# Tuning an antibody Fv against a bacterial STAS/SEC14 domain-containing protein

Target sequence: MSVIRVEAQLTPGQLLEAVAQLPRSELKRFAEKVLALVPRQDRGRLSRTESSLLKKINQGVPEDLQARFDALVAKRQIGDLAAAEHDELLSLTEQLEALDAKRVGYLAELARYRRTSLPDLMTELGIKQPPYA

Starting Fv: VH: DVQLQESGPSLVKPSQTLSLTCSVTGDSSNSNLLSWIRKFPGNRLEYMGYVLFGGNAFYNPSLKSRISITRDTSKNQYYLDLNSVTTEDTATYYCANMFLDYWGQGTLVTVSA VL: DIVLTQSPATLSVTPGNSVSLSCRASQSVENAVHWYQQKSHESPRLLIKYATERMSGIPSRFRGRGRGTRFRLSINSVETEDFGMYFCQQSDDYPRTFGGGTKLEIK

Modelled complex:
Amino acid sequence: MSVIRVEAQLTPGQLLEAVAQLPRSELKRFAEKVLALVPRQDRGRLSRTESSLLKKINQGVPEDLQARFDALVAKRQIGDLAAAEHDELLSLTEQLEALDAKRVGYLAELARYRRTSLPDLMTELGIKQPPYA
Amino acid sequence: DVQLQESGPSLVKPSQTLSLTCSVTGDSSNSNLLSWIRKFPGNRLEYMGYVLFGGNAFYNPSLKSRISITRDTSKNQYYLDLNSVTTEDTATYYCANMFLDYWGQGTLVTVSA
Amino acid sequence: DIVLTQSPATLSVTPGNSVSLSCRASQSVENAVHWYQQKSHESPRLLIKYATERMSGIPSRFRGRGRGTRFRLSINSVETEDFGMYFCQQSDDYPRTFGGGTKLEIK
């Protein structure tokens, strides 16, 4: 029995068309083999470092802190902010800015650990910088 | 390759403002977040704070009423201002990237009458 | 603030022997402890990040261990260039804090 070898160049689309002609059971087996060729991006689960950083990134602002800030901003907008409340609003603003800076700090660590840029990581995670006064 | 170099006065009088500059060369400063650290006599290290690429800063609470860390992106320079210094602020001051794997050479600042 | 306590303060060793340096945190810092070496008149040098991950170019005789509140840096077969100060540092919470250091010196 003679074997003739032919070299051909196939685009990924042409390869997909050829594979799509397989019977369903063969197609399923082929798909499983193709997935096995793909390098595992995380080689398993998230590392402990990544999991710890994600936990900190997702902690959020304490609800009572955010609510008090929002209440004072609303009072300022209608001109009903007492002098002591003005001082409290300044303090709350500072606390919120510090929490944001901490969160972005953890994001930067995760971006470094994953060898990506901070903007790209934030886009990937669906995170936008929260607005402040 | 990132290179960091501190510059500024080596002697400051009590009650004055200590002002230092960190110059960054090599890689783009847009990807580098910059920290200031100081080492006191007796080998105690203190993390002072960092400035984010967007200009927001985080400060060690022990310093927050006296410290300002800023940047000038057009010059690839970062600044430390520490107000109302005392002799207890005598230390070697370092700039470093936020991750502390690239450090400047350090500059000794003495606060003395 | 998270306090890191390093012990011993000074460790004298004959080159060729092995040593272990201790760093204890006042609360859990998971694995977010990093180890630095600082020789006289030099800037600190990062050796180990995240408790166990050796930086590129750091000899394999340096090993980090620990999680939670207790961390160790081991140096097998200490060489003359290893003498100097060693600091641990945590990045689990802000402000980031350093230990008081261990001086490794020739016996």
């Amino acid at each position: 029995m003679s074997v003739i070898r032919v070299e051909a160049q196939l685009t990924p689309g042409q390869l997909l068309e050829a594979v799509a002609q397989l019977p369903r059971s063969e197609l399923k087996r082929f798909a499983e083999k193709v997935l096995a060729l793909v390098p595992r991006q995380d080689r398993g689960r998230l590392s402990r470092t990544e999991s710890s950083l994600l936990k900190k990134i997702n902690q959020g602002v304490p609800e009572d802190l955010q609510a008090r800030f929002d209440a004072l901003v609303a009072k300022r907008q209608i001109g009903d902010l007492a002098a002591a409340e003005h001082d409290e609003l300044l303090s709350l603003t500072e606390q919120l800015e510090a929490l944001d800076a901490k969160r972005v700090g953890y994001l930067a660590e995760l971006a470094r650990y994953r060898r990506t840029s901070l903007p790209d990581l934030m886009t990937e995670l669906g995170i936008k910088q929260p607005p402040y006064a | 390759d990132v290179q960091l170099q501190e510059s500024g006065p080596s002697l400051v009088k009590p009650s004055q403002t200590l002002s230092l500059t960190c110059s960054v060369t090599g890689d783009s400063s847009n990807s580098n977040l910059l920290s200031w650290i100081r080492k006191f006599p007796g080998n105690r290290l203190e993390y002072m704070g960092y400035v984010l690429f967007g200009g927001n800063a985080f400060y060690n609470p022990s310093l927050k009423s006296r410290i300002s860390i800023t940047r000038d992106t057009s010059k690839n320079q970062y600044y430390l201002d520490l107000n109302s210094v005392t002799t207890e602020d005598t230390a070697t001051y370092y700039c470093a990237n936020m991750f502390l794997d690239y450090w400047g050479q350090g500059t000794l600042v003495t606060v003395s009458a | 603030d998270i306090v890191l306590t390093q012990s011993p303060a000074t460790l004298s060793v004959t080159p060729g022997n092995s040593v272990s340096l201790s760093c204890r945190a006042s609360q859990s810092v998971e694995n977010a402890v990093h180890w630095y070496q600082q020789k006289s008149h030099e800037s600190p040098r990062l050796l180990i990040k995240y408790a166990t991950e050796r930086m590129s170019g750091i000899p394999s005789r340096f090993r980090g261990r620990g999680r939670g509140t207790r961390f160790r840096l081991s140096i097998n077969s200490v060489e003359t260039e290893d003498f100097g100060m060693y600091f641990c540092q945590q990045s689990d919470d802000y402000p980031r804090t350093f230990g008081g250091g261990t001086k490794l010196e020739i016996k």

Binder residues are labelled HC (heavy chain) or LC (light chain) and numbered sequentially along each chain. Unlabelled residues belong to the target. All structures and binding effects here come from prediction, not laboratory measurement.

The site is largely helical. HC CDR-H2 covers A101, K102 and V104, while CDR-H3 lies against G105, A108, E109 and R112. The LC reaches T49, K56, Y106 and Y113. Each variant is built on, and compared with, the best design so far, called the template.

## HC L52I/F58L

HC L52I/F58L appears to improve predicted binding greatly. HC I52 keeps the packing on A101 and V104, and HC L58 adds A98 to the existing K102 contact. HC Y50 now packs on A101 and G105, and HC N56 on E97, although LC hydrogen bonds to the target's S52 and Y113 disappear. The pair may seat CDR-H2 more snugly on the helix. This variant becomes the template.

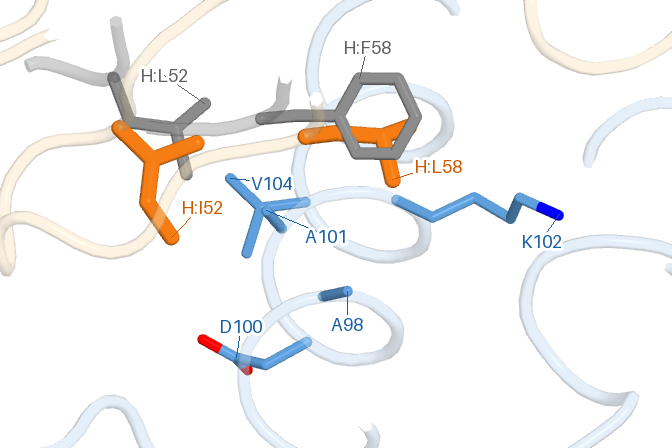
HC L52I/F58L beside A98, A101, K102 and V104, with old side chains in gray, new ones in orange and target residues in blue. Only one of the repeated predictions is pictured each time, with dashes for its possible hydrogen bonds; the description keeps to bonds found in a majority of the models.

## HC F99E

For HC F99E, binding is expected to be much weaker than the template's. HC F99 packs on A108, E109 and R112, whereas the variant cannot be placed reliably on the target. Losing the ring and bringing a negative charge near E109 could both contribute. HC F99 stays.

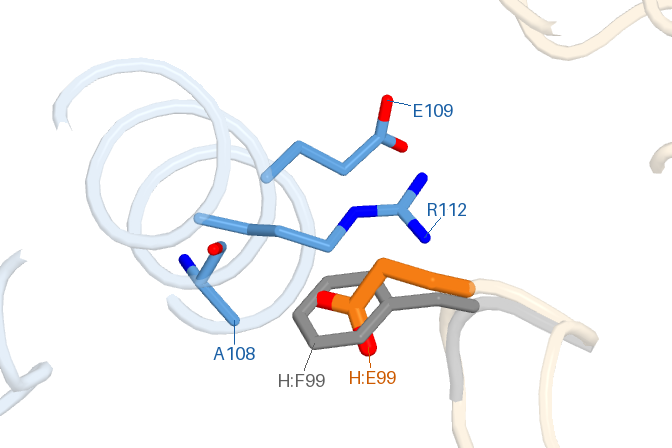
HC F99E, overlaid on the template's pose, with A108, E109 and R112.

## LC S91D

The predicted effect of LC S91D is weaker binding. The serine only grazes K56, Y106 and E109, but the aspartate puts its charge close to E109, suggesting repulsion. LC Y94 also loses its packing on K102 and Y106. The serine is retained.

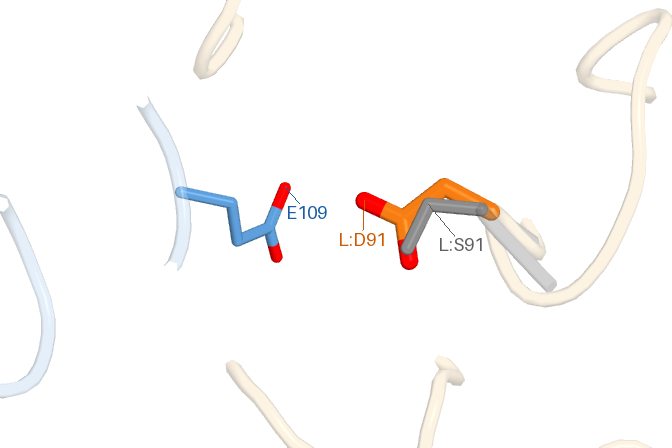
LC S91D next to E109.

## LC K49I/Y94R

LC K49I/Y94R appears to impair predicted binding severely. LC I49 replaces a like-charge approach to R112 with packing, which looks helpful. However, LC R94 hardly reaches K102 and G105, where the tyrosine rested against K102 and Y106. That loss may dominate, though the substitutions are not tested separately. Neither is kept.

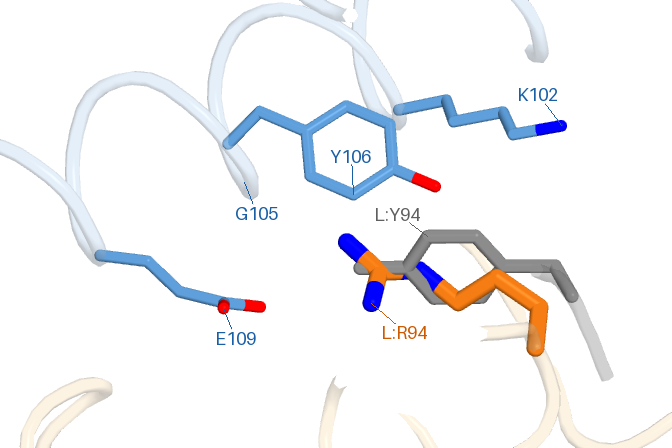
LC Y94R with K102, G105, Y106 and E109.

## HC Y50R with LC Y94F

For HC Y50R with LC Y94F, binding is expected to be much weaker. HC R50 preserves the hydrogen bond to the A101 backbone but loses the ring's packing on A101 and G105. LC F94 holds K102 but not Y106. Either loss of close fit could be responsible, and both tyrosines remain.

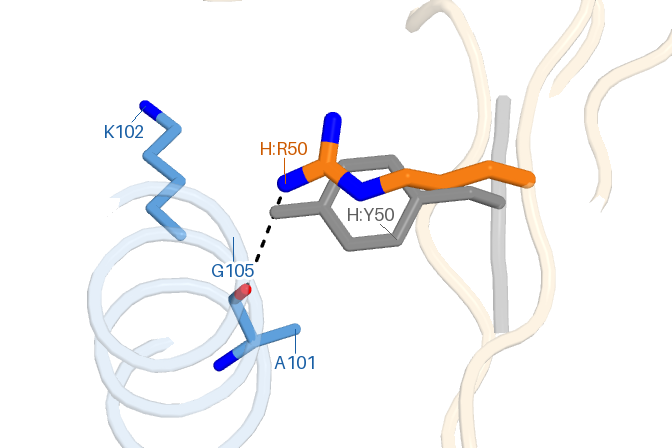
HC Y50R with A101, K102 and G105.

## HC N56D with LC D93S

The predicted effect of HC N56D with LC D93S is that binding weakens. HC N56 packs on E97 and hydrogen-bonds to D100; aspartate loses that bond and brings negative charge near both. LC S93 gives up a salt bridge to K102, and the HC D101 bridge to R112 also goes. Both substitutions plausibly worsen the charge match, and the template stands.

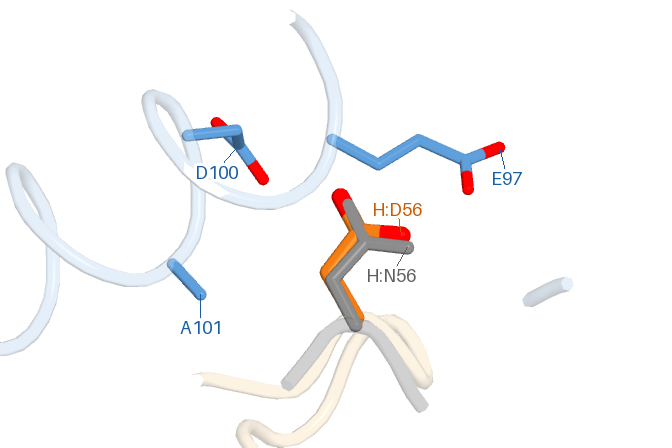
HC N56D with E97, D100 and A101.

## HC N56G with LC N31D

HC N56G with LC N31D appears to impair predicted binding. Glycine has no side chain to engage E97 or D100 and only skims A101. LC D31 keeps the hydrogen bond to T49 and adds one to Y113, apparently too little to compensate. Neither is carried forward.

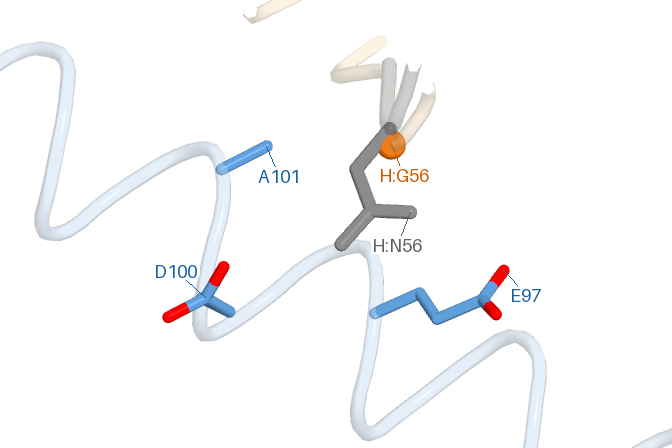
HC N56G with E97, D100 and A101.

## HC L58I

For HC L58I, binding is expected to be weaker than the template's. Isoleucine keeps A98 and K102 and adds A101, but LC Y94 loses Y106. Branching nearer the backbone may disturb the neighbouring fit, so an extra contact need not be a gain. Leucine stays.

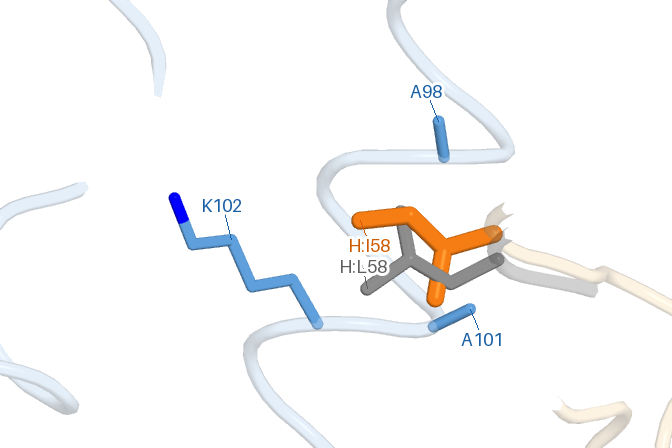
HC L58I with A98, A101 and K102.

## HC L58V with LC Y94A

The computed effect of HC L58V with LC Y94A is far weaker binding. Valine trades A98 for A101, alanine scarcely reaches K102 or Y106, and HC N56 loses its bond to D100. Shrinking two side chains around K102 probably leaves this patch underfilled. The template is unchanged.

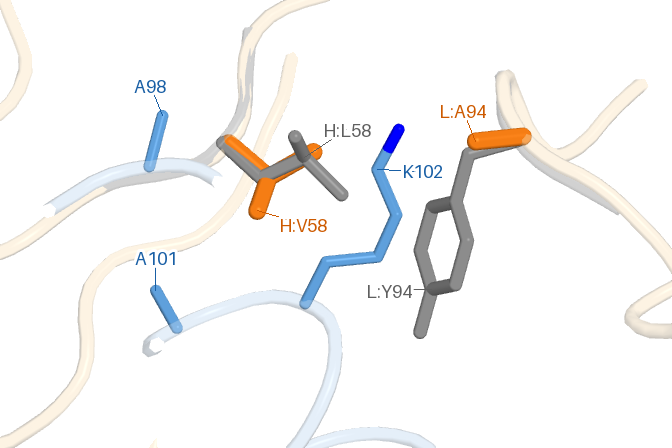
HC L58V with LC Y94A, the template overlaid on the variant's pose, showing A98, A101 and K102.

## HC F53Y

HC F53Y appears to have essentially no effect on predicted binding. Phenylalanine packs on L118 and Y132, while tyrosine keeps only Y132. The hydroxyl seems tolerated but offers no advantage, so HC F53 remains.

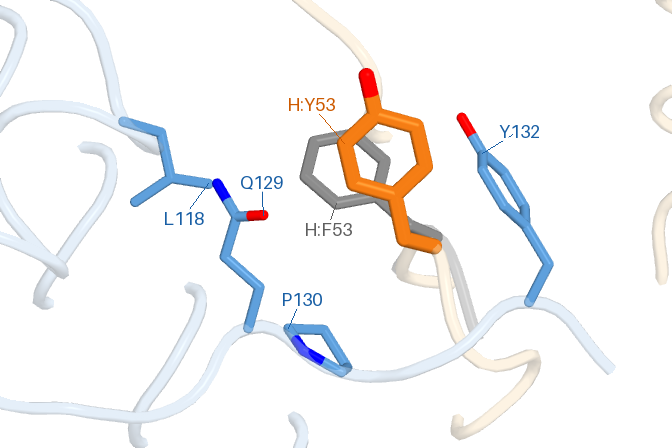
HC F53Y with L118, Q129, P130 and Y132.

## HC N56G/A57T

For HC N56G/A57T, binding is expected to be weaker. Glycine again forfeits E97 and D100, and threonine, like the alanine before it, only brushes E97, A98 and A101. HC Y50 also loses G105. The repeated pattern suggests that the asparagine matters, although it is never changed alone. Both substitutions are dropped.

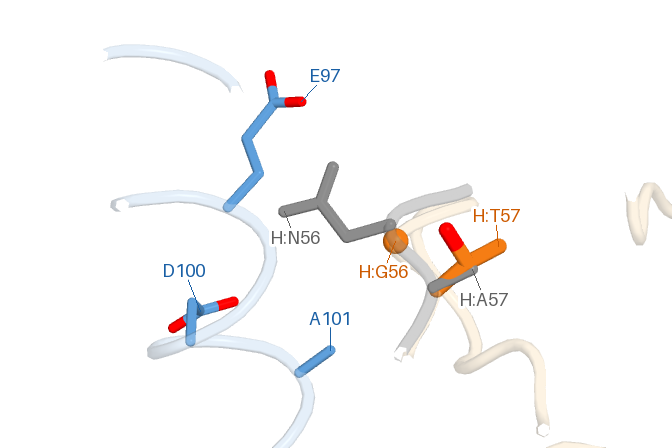
HC N56G/A57T with E97, D100 and A101.

## HC M98F

The predicted effect of HC M98F is stronger binding. Methionine packs only on G105, whereas phenylalanine covers G105, A108 and E109. Glycine and alanine leave a shallow stretch of helix that a flat ring can plausibly fill. This variant becomes the template.

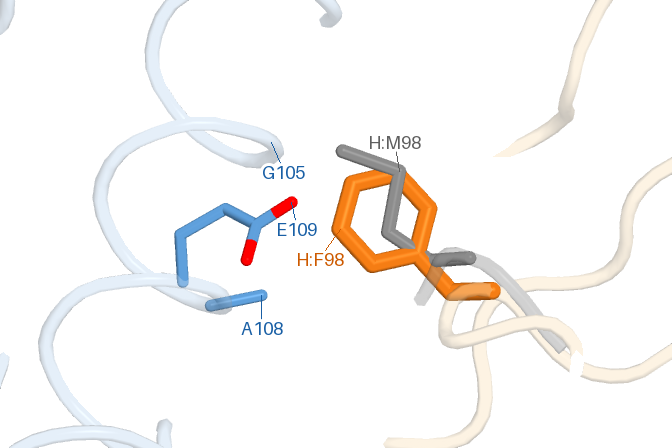
HC M98F with G105, A108 and E109.

## HC G54T with LC A32L

HC G54T with LC A32L appears to improve predicted binding. Neither original residue makes a lasting target contact. HC T54 now packs on P130, and LC L32 on T49 and E109, though HC F98 loses E109. New hydrogen bonds join the backbones of HC F53 and the target's A133, and link LC N31 to Y113. Both substitutions seem to fill unused space, and they enter the template together.

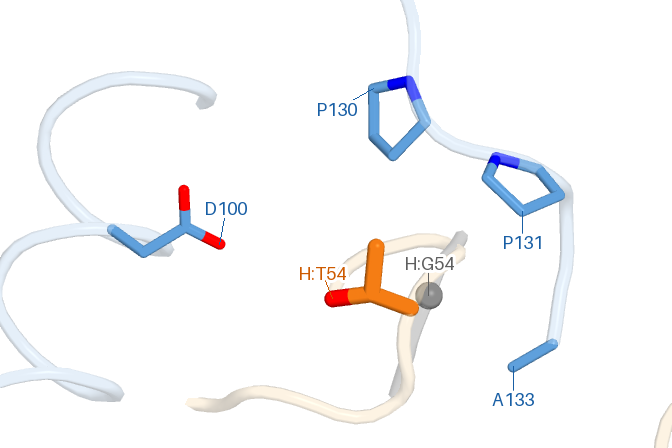
HC G54T with D100, P130, P131 and A133.

## HC A57K with LC K49N

For HC A57K with LC K49N, binding is expected to be much weaker. HC K57 only grazes A101 and forms no salt bridge with nearby E97. LC N49 removes the like charge near R112 but makes no stable contact. The Fv shifts, pulling HC Y50 off its packing on A101 and G105, and HC I52 off A101. The contacts do not reveal which substitution drives the shift. Neither is kept.

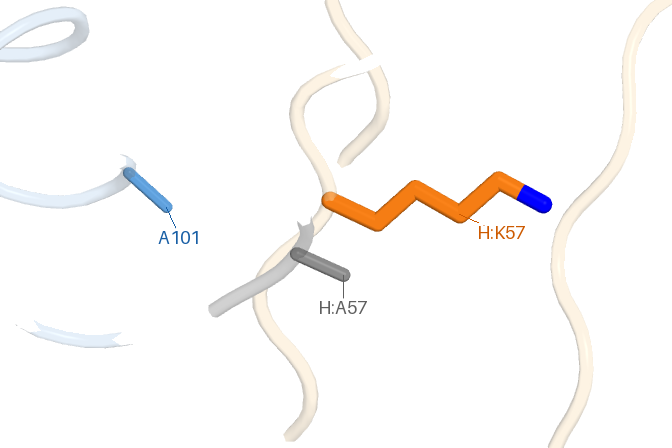
HC A57K next to A101.

## HC L33F/L58T

The modelled effect of HC L33F/L58T is weaker binding. HC F33 packs on V104, A108 and L118, which leucine only skimmed, and HC T58 adds A101 to A98 and K102. However, HC F53 loses V104, P130 and its backbone bond to A133. The new ring may crowd it, or threonine may fit poorly, as isoleucine seems to. The template stands.

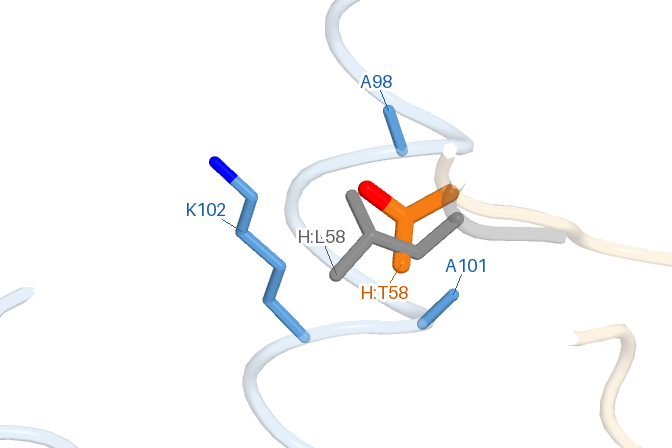
HC L58T with A98, A101 and K102.

## The resulting design

The best design carries HC L52I/G54T/F58L/M98F and LC A32L. Its interface is modelled with confidence, and it is predicted to bind far more strongly than the starting Fv.

Final Fv: VH: DVQLQESGPSLVKPSQTLSLTCSVTGDSSNSNLLSWIRKFPGNRLEYMGYVIFTGNALYNPSLKSRISITRDTSKNQYYLDLNSVTTEDTATYYCANFFLDYWGQGTLVTVSA VL: DIVLTQSPATLSVTPGNSVSLSCRASQSVENLVHWYQQKSHESPRLLIKYATERMSGIPSRFRGRGRGTRFRLSINSVETEDFGMYFCQQSDDYPRTFGGGTKLEIK

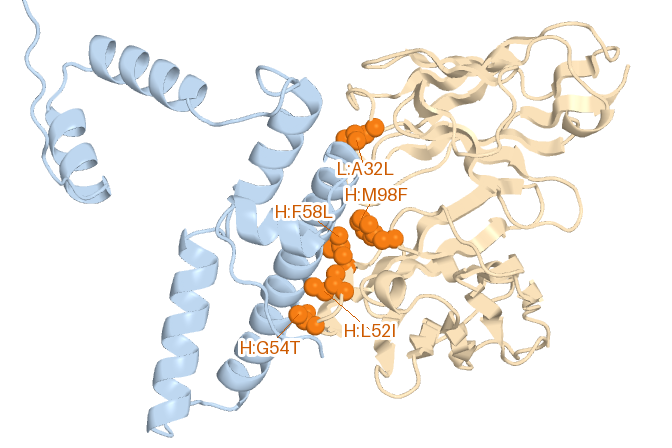
The final complex, with the target in pale blue, the binder in pale orange and side chains that differ from the start as orange spheres.

## What this target wants

The predictions favor close, largely nonpolar packing along the helix from A98 to R112. That means aromatic rings at HC 50, 98 and 99 and aliphatic side chains at HC 52 and 58, with leucine preferred at 58. Tyrosine at LC 94 covers K102 and Y106, and every variant replacing it is predicted to bind much more weakly, though always with a second substitution.

Around this core, the models favor a ring at HC 53 and threonine at HC 54 against the C-terminal loop, with leucine at LC 32 against T49 and E109. Neutral polar residues suit HC 56 and LC 91. The final model also holds salt bridges from HC D101 to R112, LC D92 to K56 and LC R96 to E109.

The predictions argue against new acidic side chains near E97, D100 or E109, β-branched residues at HC 58, and added contacts that cost a neighbouring residue its packing.